# A minibinder for a Nocardia DinB family protein

The binder covers a mixed surface on its target, a DinB family protein from Nocardia. Loops carrying leucines and other nonpolar residues lie between a helix with aromatic side chains and strands rich in charged ones. The 63-residue binder meets this surface mainly with its second and third helices.

Target sequence: MTDLDVSGGSSAAGWRELGDAELVDVADKLRSLVWSWRMDNLMRLLVVFGWQDPIFKSPDWVRFDSGLGPGTCDVMGRDGEAERIEVAVTTLAADDAAGRAGVHDAFARMTTALTATLGEPSARIADVIPEIRWSGEETTLLLTDLLLMVRLRLVTNTWLAEYDEANGVQGQSTI

Starting binder: MNMTDEELVEYILSEIEEALDKGEPEKYSLAQLLAIYQFAVFVPPKYKKRMKRIIRRKLKQMQ

Predicted complex (target, then binder):
């Protein structure tokens, strides 16, 4: 037996990712979203994205199933103001080198697909958690390689500035 | 015994760092670290940079 099953076998079971058409659809909906950014006004998101009722709800954190399983969409905020909408675009990979490589490969393919539709990114963060950004006037769309999954995120620019300050982000020079 | 959220986070991150210092990178899973990282909105900003360093150390030891 000379095949190299070890990495393939561990990463193949049950892992899923959005295809390009679905990915672009979610990204377009996020980027064009006009709503109040209030945690008490999530109905517009349910209508736009077709999500079901929340599976978890607190004043500053609400979870939905985006179609890839429970907890695959999060809306997070502070003091009633929403700051982030995060959508898993893959399921959770196996916690091994093959799984992490598969996630990174999906991230690269998704970056290419989104760049073709959205245009050139405004930033590429080369860090232990890689990230591609498309800046808008009040919000930024992020594609993030979270090592065991990929997430597409829409965040307020206020939150992002606070996050970058706390993390000392250095990859922005690659734009 | 009452622990603040900050004291609890400090304890957990110190435990993970100790495991890495001993060459035991698999004692705490990447999924556990990423769950903590994802909910960093409930964790003071100073810990986010430290968590990225911990993740980097773990991945390097597991190569």
């Amino acid at each position: 037996m000379t095949d190299l099953d070890v990495s393939g076998g561990s990463s193949a079971a049950g892992w899923r990712e959005l295809g390009d058409a679905e990915l672009v659809d979610v990204a377009d909906k996020l980027r064009s979203l006009v709503w109040s950014w209030r945690m008490d006004n999530l109905m517009r998101l349910l209508v736009v994205f077709g999500w079901q009722d929340p599976i978890f709800k607190s004043p500053d954190w609400v979870r939905f199933d985006s179609g890839l399983g429970p907890g695959t969409c999060d809306v997070m905020g502070r003091d009633g103001e929403a700051e982030r909408i995060e959508v898993a675009v893959t399921t959770l990979a196996a916690d091994d080198a093959a799984g992490r490589a598969g996630v990174h490969d999906a991230f690269a393919r998704m970056t290419t697909a989104l760049t073709a539709t959205l245009g050139e990114p405004s930033a590429r963060i080369a860090d232990v958690i890689p990230e591609i950004r498309w800046s808008g006037e009040e919000t930024t769309l992020l594609l993030t390689d979270l090592l065991l999954m990929v997430r597409l995120r829409l965040v307020t620019n206020t939150w992002l500035a606070e996050y970058d300050e706390a993390n000392g982000v250095q990859g922005q020079s690659t734009i | 015994m009452n622990m603040t959220d900050e004291e609890l986070v400090e304890y957990i991150l110190s435990e993970i760092e100790e495991a890495l210092d001993k060459g035991e990178p698999e004692k705490y899973s990447l999924a556990q670290l990423l769950a903590i990282y994802q909910f960093a909105v409930f964790v003071p900003p100073k810990y986010k940079k430290r968590m990225k360093r911990i993740i980097r150390r773990k991945l390097k030891q597991m190569q």

All structures and binding outcomes here come from computation, and none has been measured. Each round applies mutations to the best design so far and is judged against it.

## Helices 2 and 3 across the target's loops

Round 1. What does L30P/L34F/Q38L, all in helix 2, do?

Result: Computed binding goes down. The binder shifts, and P30 loses the leucine's backbone hydrogen bond to target D95 and its contacts with R100, L147 and L148. Proline's ring and missing amide hydrogen may contribute. F34 leaves the target's leucines for R63, L38 meets W61, and binder D5 ends up near the like-charged target D60.

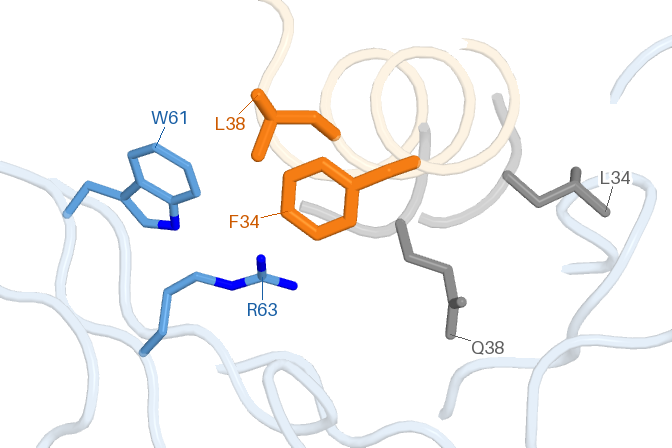
Q38L and L34F near target W61 and R63, with the old binder overlaid on the new pose, old side chains gray, new ones orange and target residues blue. Here and below, any dashes link polar atoms that lie close in one sampled model; only those that persist from model to model count as bonds in the text.

Round 2. How does F39M/P45Q/K52E, spanning both helices, fare?

Result: The modelled interface deteriorates sharply, and the binder cannot be placed reliably. In the starting design, F39 touches target W61, P45 touches A166, and K52 forms a salt bridge with D127. Glutamate at 52 would face a like charge, a plausible but unisolated cause.

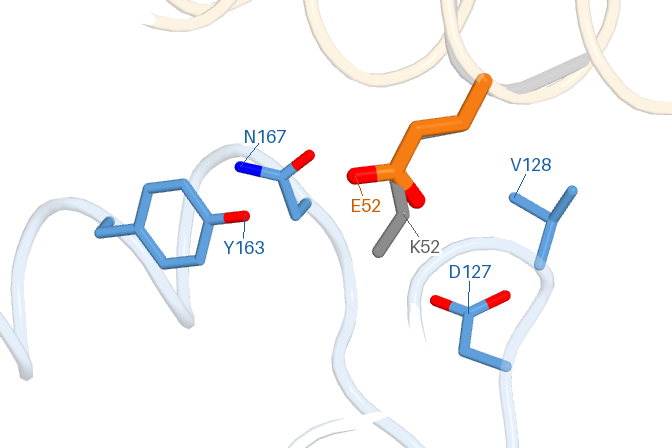
K52E overlaid on the earlier pose, near target D127 and V128.

Round 3. What follows from S29H/L34W/L59P?

Result: Computed binding falls steeply, leaving no dependable pose. Tryptophan may be too bulky where L34 meets target L147 and L148, and proline could distort helix 3 where L59 meets R100. The loop residue S29 only grazes target D95 to begin with.

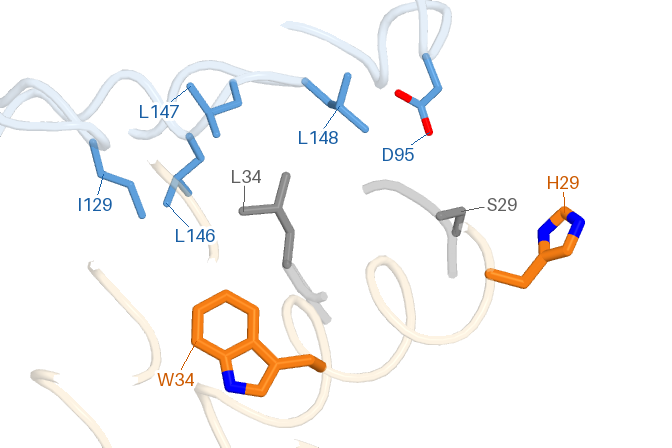
L34W and S29H overlaid on the earlier pose, near target D95, L147 and L148.

Round 4. What is the effect of Y37K/F42Y/K48N?

Result: The modelled interface deteriorates, and the binder's placement is uncertain. Y37K puts a charge where a ring lies against target I129 and L146 and hydrogen-bonds to Y163, which may be costly. The other mutations alter K48's contact with Y163 and F42's faint one with W61.

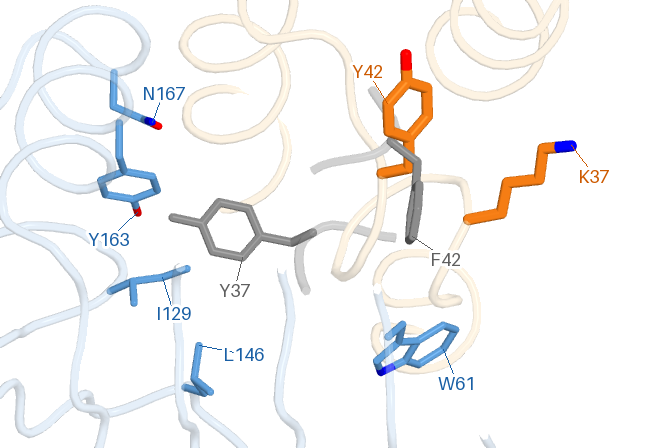
Y37K and F42Y overlaid on the earlier pose, near target W61, I129, L146 and Y163.

Round 5. Where does Q38T/F39Q/K52R lead?

Result: Computed binding stays about level, so the starting design remains. R52 keeps a positive charge and the salt bridge to target D127, while adding contact with N167 and a hydrogen bond to Y163. T38 meets L146, and Q39 still touches W61, suggesting that position 39 needs no ring.

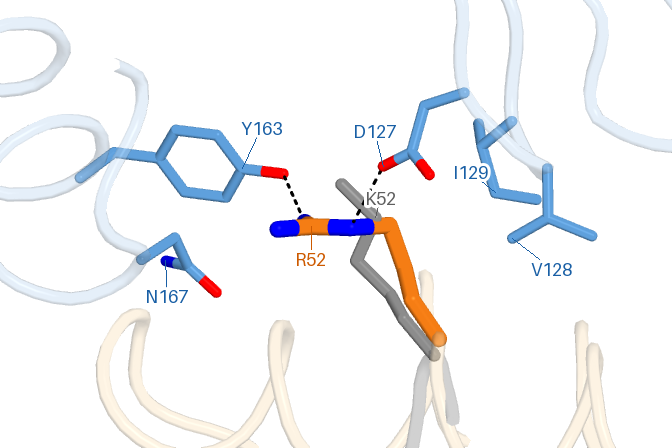
K52R beside target D127, V128, Y163 and N167.

Round 6. What happens with L30K/L34V/M62L?

Result: Computed binding drops a long way, with no trustworthy pose. Both leucines that cover target L147 and L148 are replaced, one by a charged side chain and one by a shorter one, probably weakening this nonpolar patch. M62 has only a marginal contact with target R100 to lose.

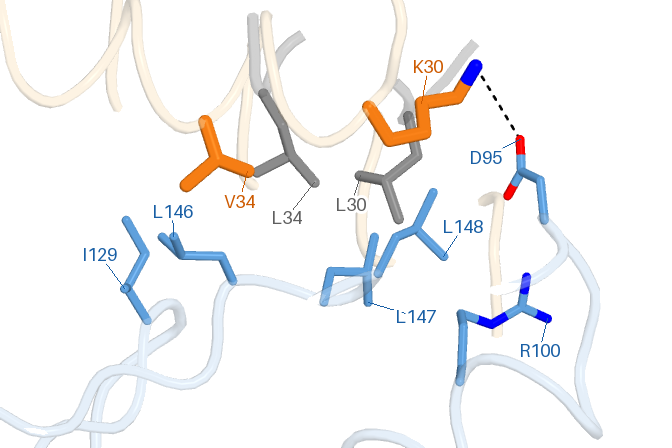
L30K and L34V with target D95, R100, L147 and L148.

## Helix 3 and the flanks of helix 2

Round 7. How does P45V/K48A/R56K, all in helix 3, compare?

Result: The modelled interface improves, and this becomes the best design so far. Where proline touches target A166, V45 nestles against W159, E162 and Y163, a plausible fit for a small nonpolar side chain. A48 keeps the contact with Y163. K56 stays against V128 but gives up arginine's salt bridge to D127, so that bridge appears dispensable.

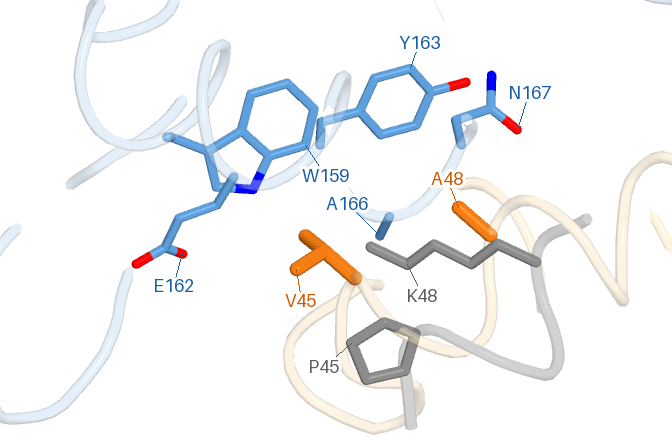
P45V and K48A beside target W159, E162, Y163 and A166.

Round 8. What does L30K/A40Q/F42M do to the new design?

Result: Computed binding goes down sharply, and no reliable pose emerges. Neither A40 nor F42 has a steady target contact in this design, so suspicion falls on replacing L30 with a charged residue beside target L147 and L148.

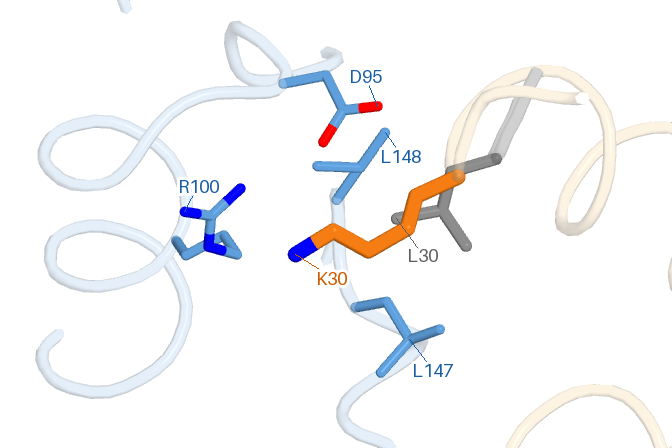
L30K near target D95, R100, L147 and L148.

Round 9. And L30Y/K46W/K52Y?

Result: The modelled interface deteriorates badly, leaving the pose unresolved. Y52 cannot reproduce lysine's salt bridge to target D127, and Y30 may fit poorly against L147 and L148. K46 merely brushes target A166 before the change.

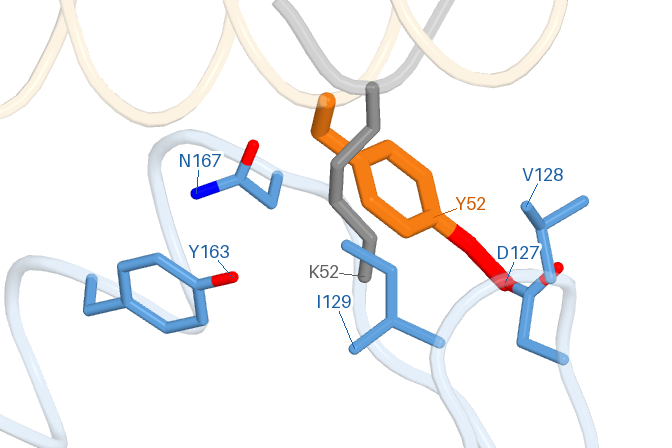
K52Y near target D127, V128 and I129.

Round 10. What comes of A31R/Q32E/P44D, in helix 2 and the following loop?

Result: Computed binding goes up greatly, and all three mutations are carried forward. Alanine at 31 hardly reaches target L148, whereas the long arginine lies against L92. Binder Q38 trades target L146 for W61 and hydrogen bonds to R63 and D74, while Y37 loses L146 and V41 loses W61. E32 and D44 make no steady target contact. They might act through charge or helix stability, but no single mutation can be credited.

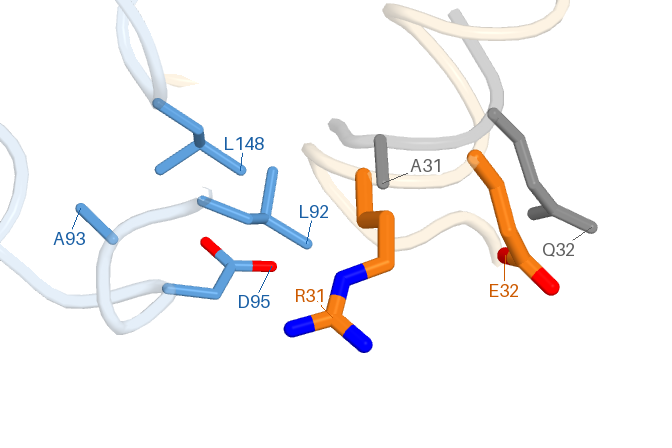
A31R and Q32E near target L92, A93, D95 and L148.

## The target's aromatic helix and neighbouring loops

Round 11. How does the design respond to V45I/A48Y/I55W?

Result: The modelled interface deteriorates severely. The larger side chains do find partners: I45 adds target A166, Y48 adds I129 and N167, and W55 meets I129, L146 and L147. However, binder L30 and L34 lose L147, and Y37 loses I129. The added bulk seems to displace helix 2 from these loops.

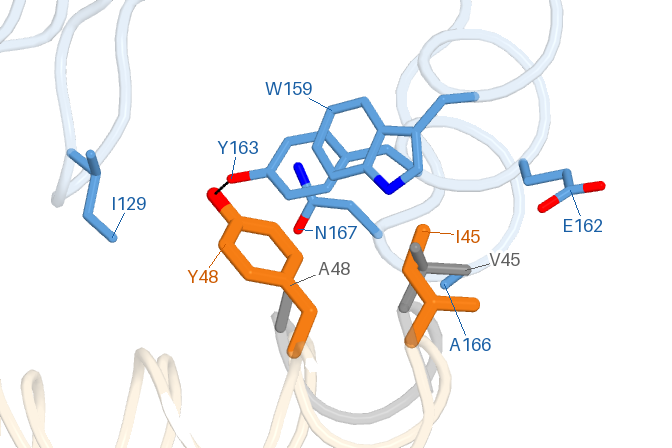
V45I and A48Y beside target I129, W159, Y163 and N167.

Round 12. What about Y37M/V45P/K56R?

Result: Computed binding is essentially unchanged, and the round 10 design stays. M37 keeps the contact with target I129, and R56 rests against V128. P45 loses W159 but retains E162, Y163 and a backbone hydrogen bond to N167. Valine is evidently not essential here, which cautions against crediting it alone for round 7.

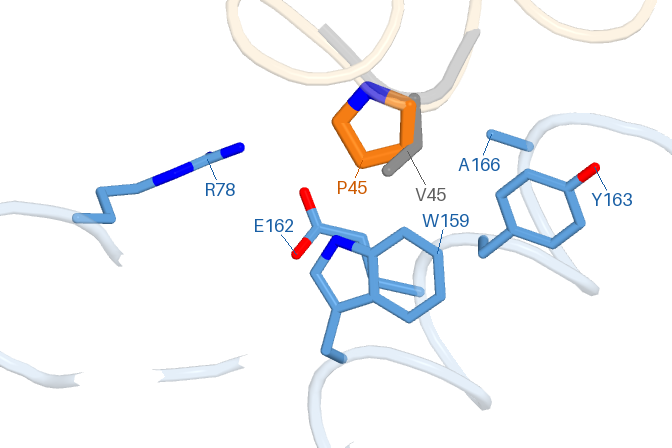
V45P beside target W159, E162 and Y163.

Round 13. What does L34Y/V41H/K52F bring?

Result: Computed binding plunges, and the binder finds no convincing placement. F52 can supply neither lysine's salt bridge to target D127 nor its side-chain hydrogen bond to Y163. Y34 may crowd L146, L147 and L148, while H41 replaces a valine that only skims target R84 and W159.

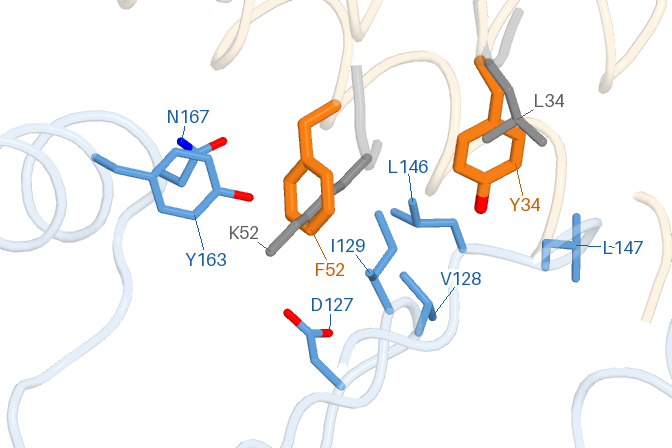
K52F and L34Y near target D127, L146, L147 and Y163.

Round 14. What is the outcome of L30G/L34G/L59E?

Result: The modelled interface deteriorates. The glycines scarcely reach target L147, leaving little of the leucines' contact with that loop, and E59 loses R100 despite its opposite charge. Binder Y37 gains L146 and I55 gains V128 and L147, apparently too little to compensate. Glycine may also loosen helix 2.

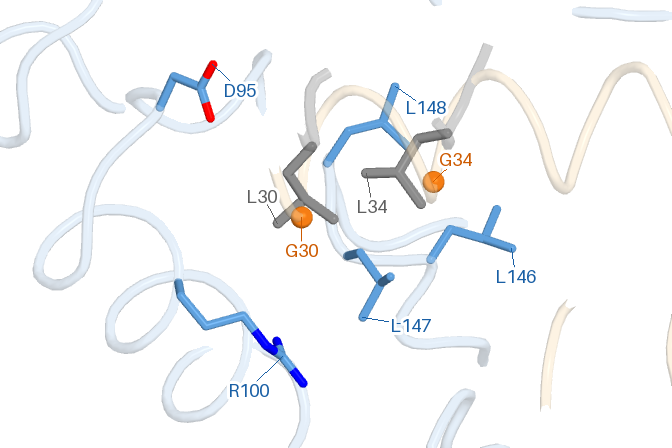
L30G and L34G facing target L146, L147 and L148.

Round 15. How does V45E/K52H/L59I, in helix 3, turn out?

Result: Computed binding is far lower, with no credible pose. E45 would bring a negative charge next to target E162, and the shorter, mostly neutral H52 is a poor partner for D127. Either could matter more than the milder L59I beside target R100.

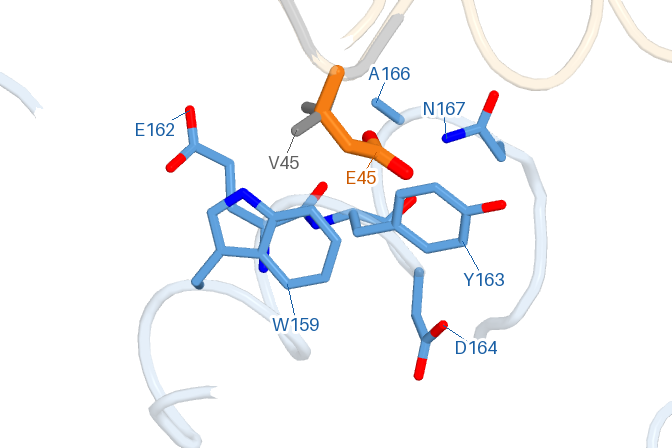
V45E overlaid on the earlier pose, near target W159, E162 and Y163.

## From the target's strands to its loops

Round 16. What is the effect of S29T/Y37L/K58H?

Result: Computed binding holds roughly steady, and the mutations are not kept. L37 loses tyrosine's contact with target I129, and neither T29 nor H58 touches the target consistently. The ring at 37 thus looks optional in this design.

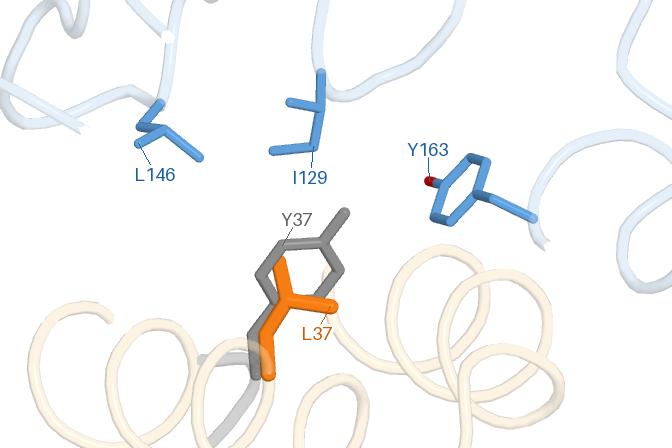
Y37L near target I129, L146 and Y163.

Round 17. How does Q38M/F39N/F42Q, in helix 2, fare?

Result: The modelled interface is about as good as before, so the best design so far stands. M38 keeps target W61 but loses the hydrogen bonds to R63 and D74, and N39 also meets W61. Q42 retains phenylalanine's contacts with W61 and M76, adding hydrogen bonds to R84 and the backbones of D60 and G77. These gains and losses may cancel.

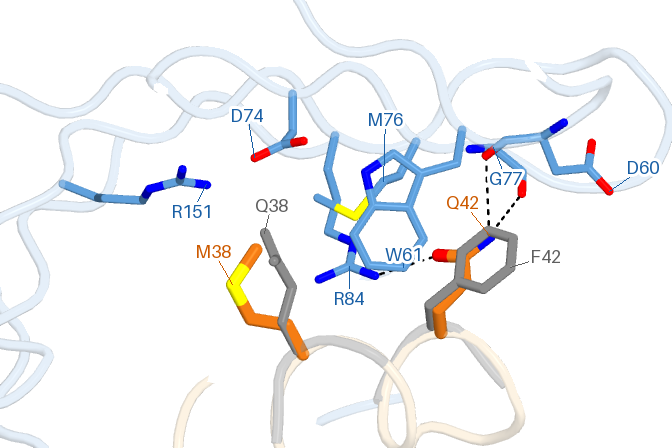
F42Q and Q38M among target D60, W61, D74, M76 and R84.

Round 18. What happens with R31I/K49R/K52H?

Result: Computed binding goes down heavily. H52 keeps a hydrogen bond to target Y163 but loses the D127 salt bridge. I31 meets L148 instead of L92, and R49 touches N167 without lysine's backbone hydrogen bond. The binder shifts, and its L30 loses the hold on target D95 and R100. The missing bridge is a likely contributor.

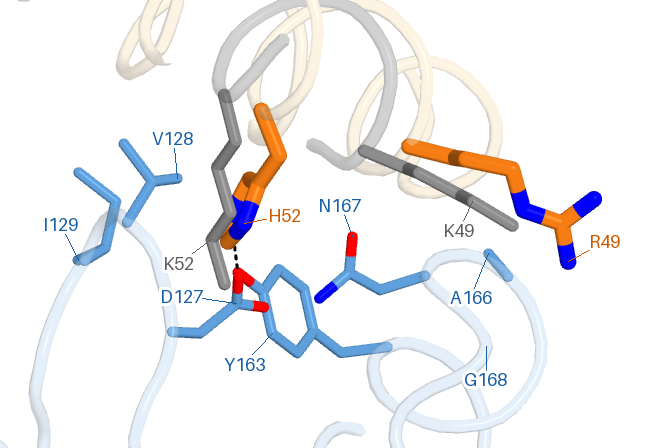
K52H and K49R near target D127, Y163 and N167.

## The whole interface

The best design overall comes from round 10 and carries A31R/Q32E/P44D/P45V/K48A/R56K. Its computed binding is far above that of the start, and its interface is predicted with confidence.

Final binder: MNMTDEELVEYILSEIEEALDKGEPEKYSLRELLAIYQFAVFVDVKYAKRMKRIIKRKLKQMQ

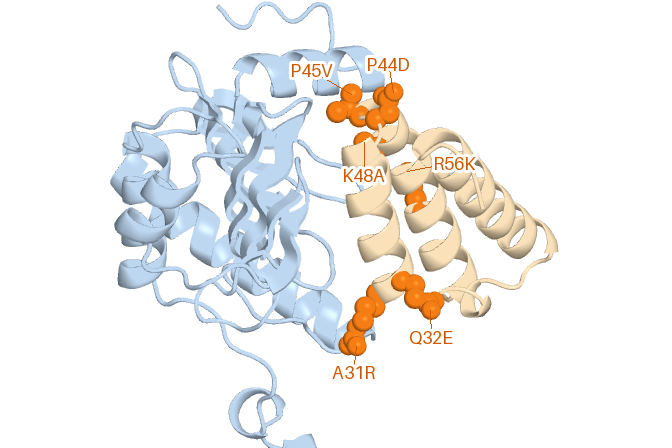
The final complex, with the target pale blue, the binder pale orange and side chains that differ from the start as orange spheres.

Because mutations come in groups, the preference at each position is an inference. The predictions favor leucines at binder positions 30 and 34, covering the target's L146 to L148 loop, and a positive side chain at 52, lysine or arginine, paired with target D127. They also favor compact nonpolar residues at 45 and 48 against the helix bearing W159 and Y163. R31 against target L92, kept together with E32 and D44, and L59 against R100 extend the interface. Positions 38, 39 and 42, around target W61, accept both polar and nonpolar side chains, and 37 tolerates methionine or leucine.

The predictions disfavor replacing either leucine at 30 or 34, removing the positive charge at 52, placing an acid at 45, and enlarging 45, 48 and 55 together. Extra contacts appear to be of little use when they displace those at the target's leucine loop.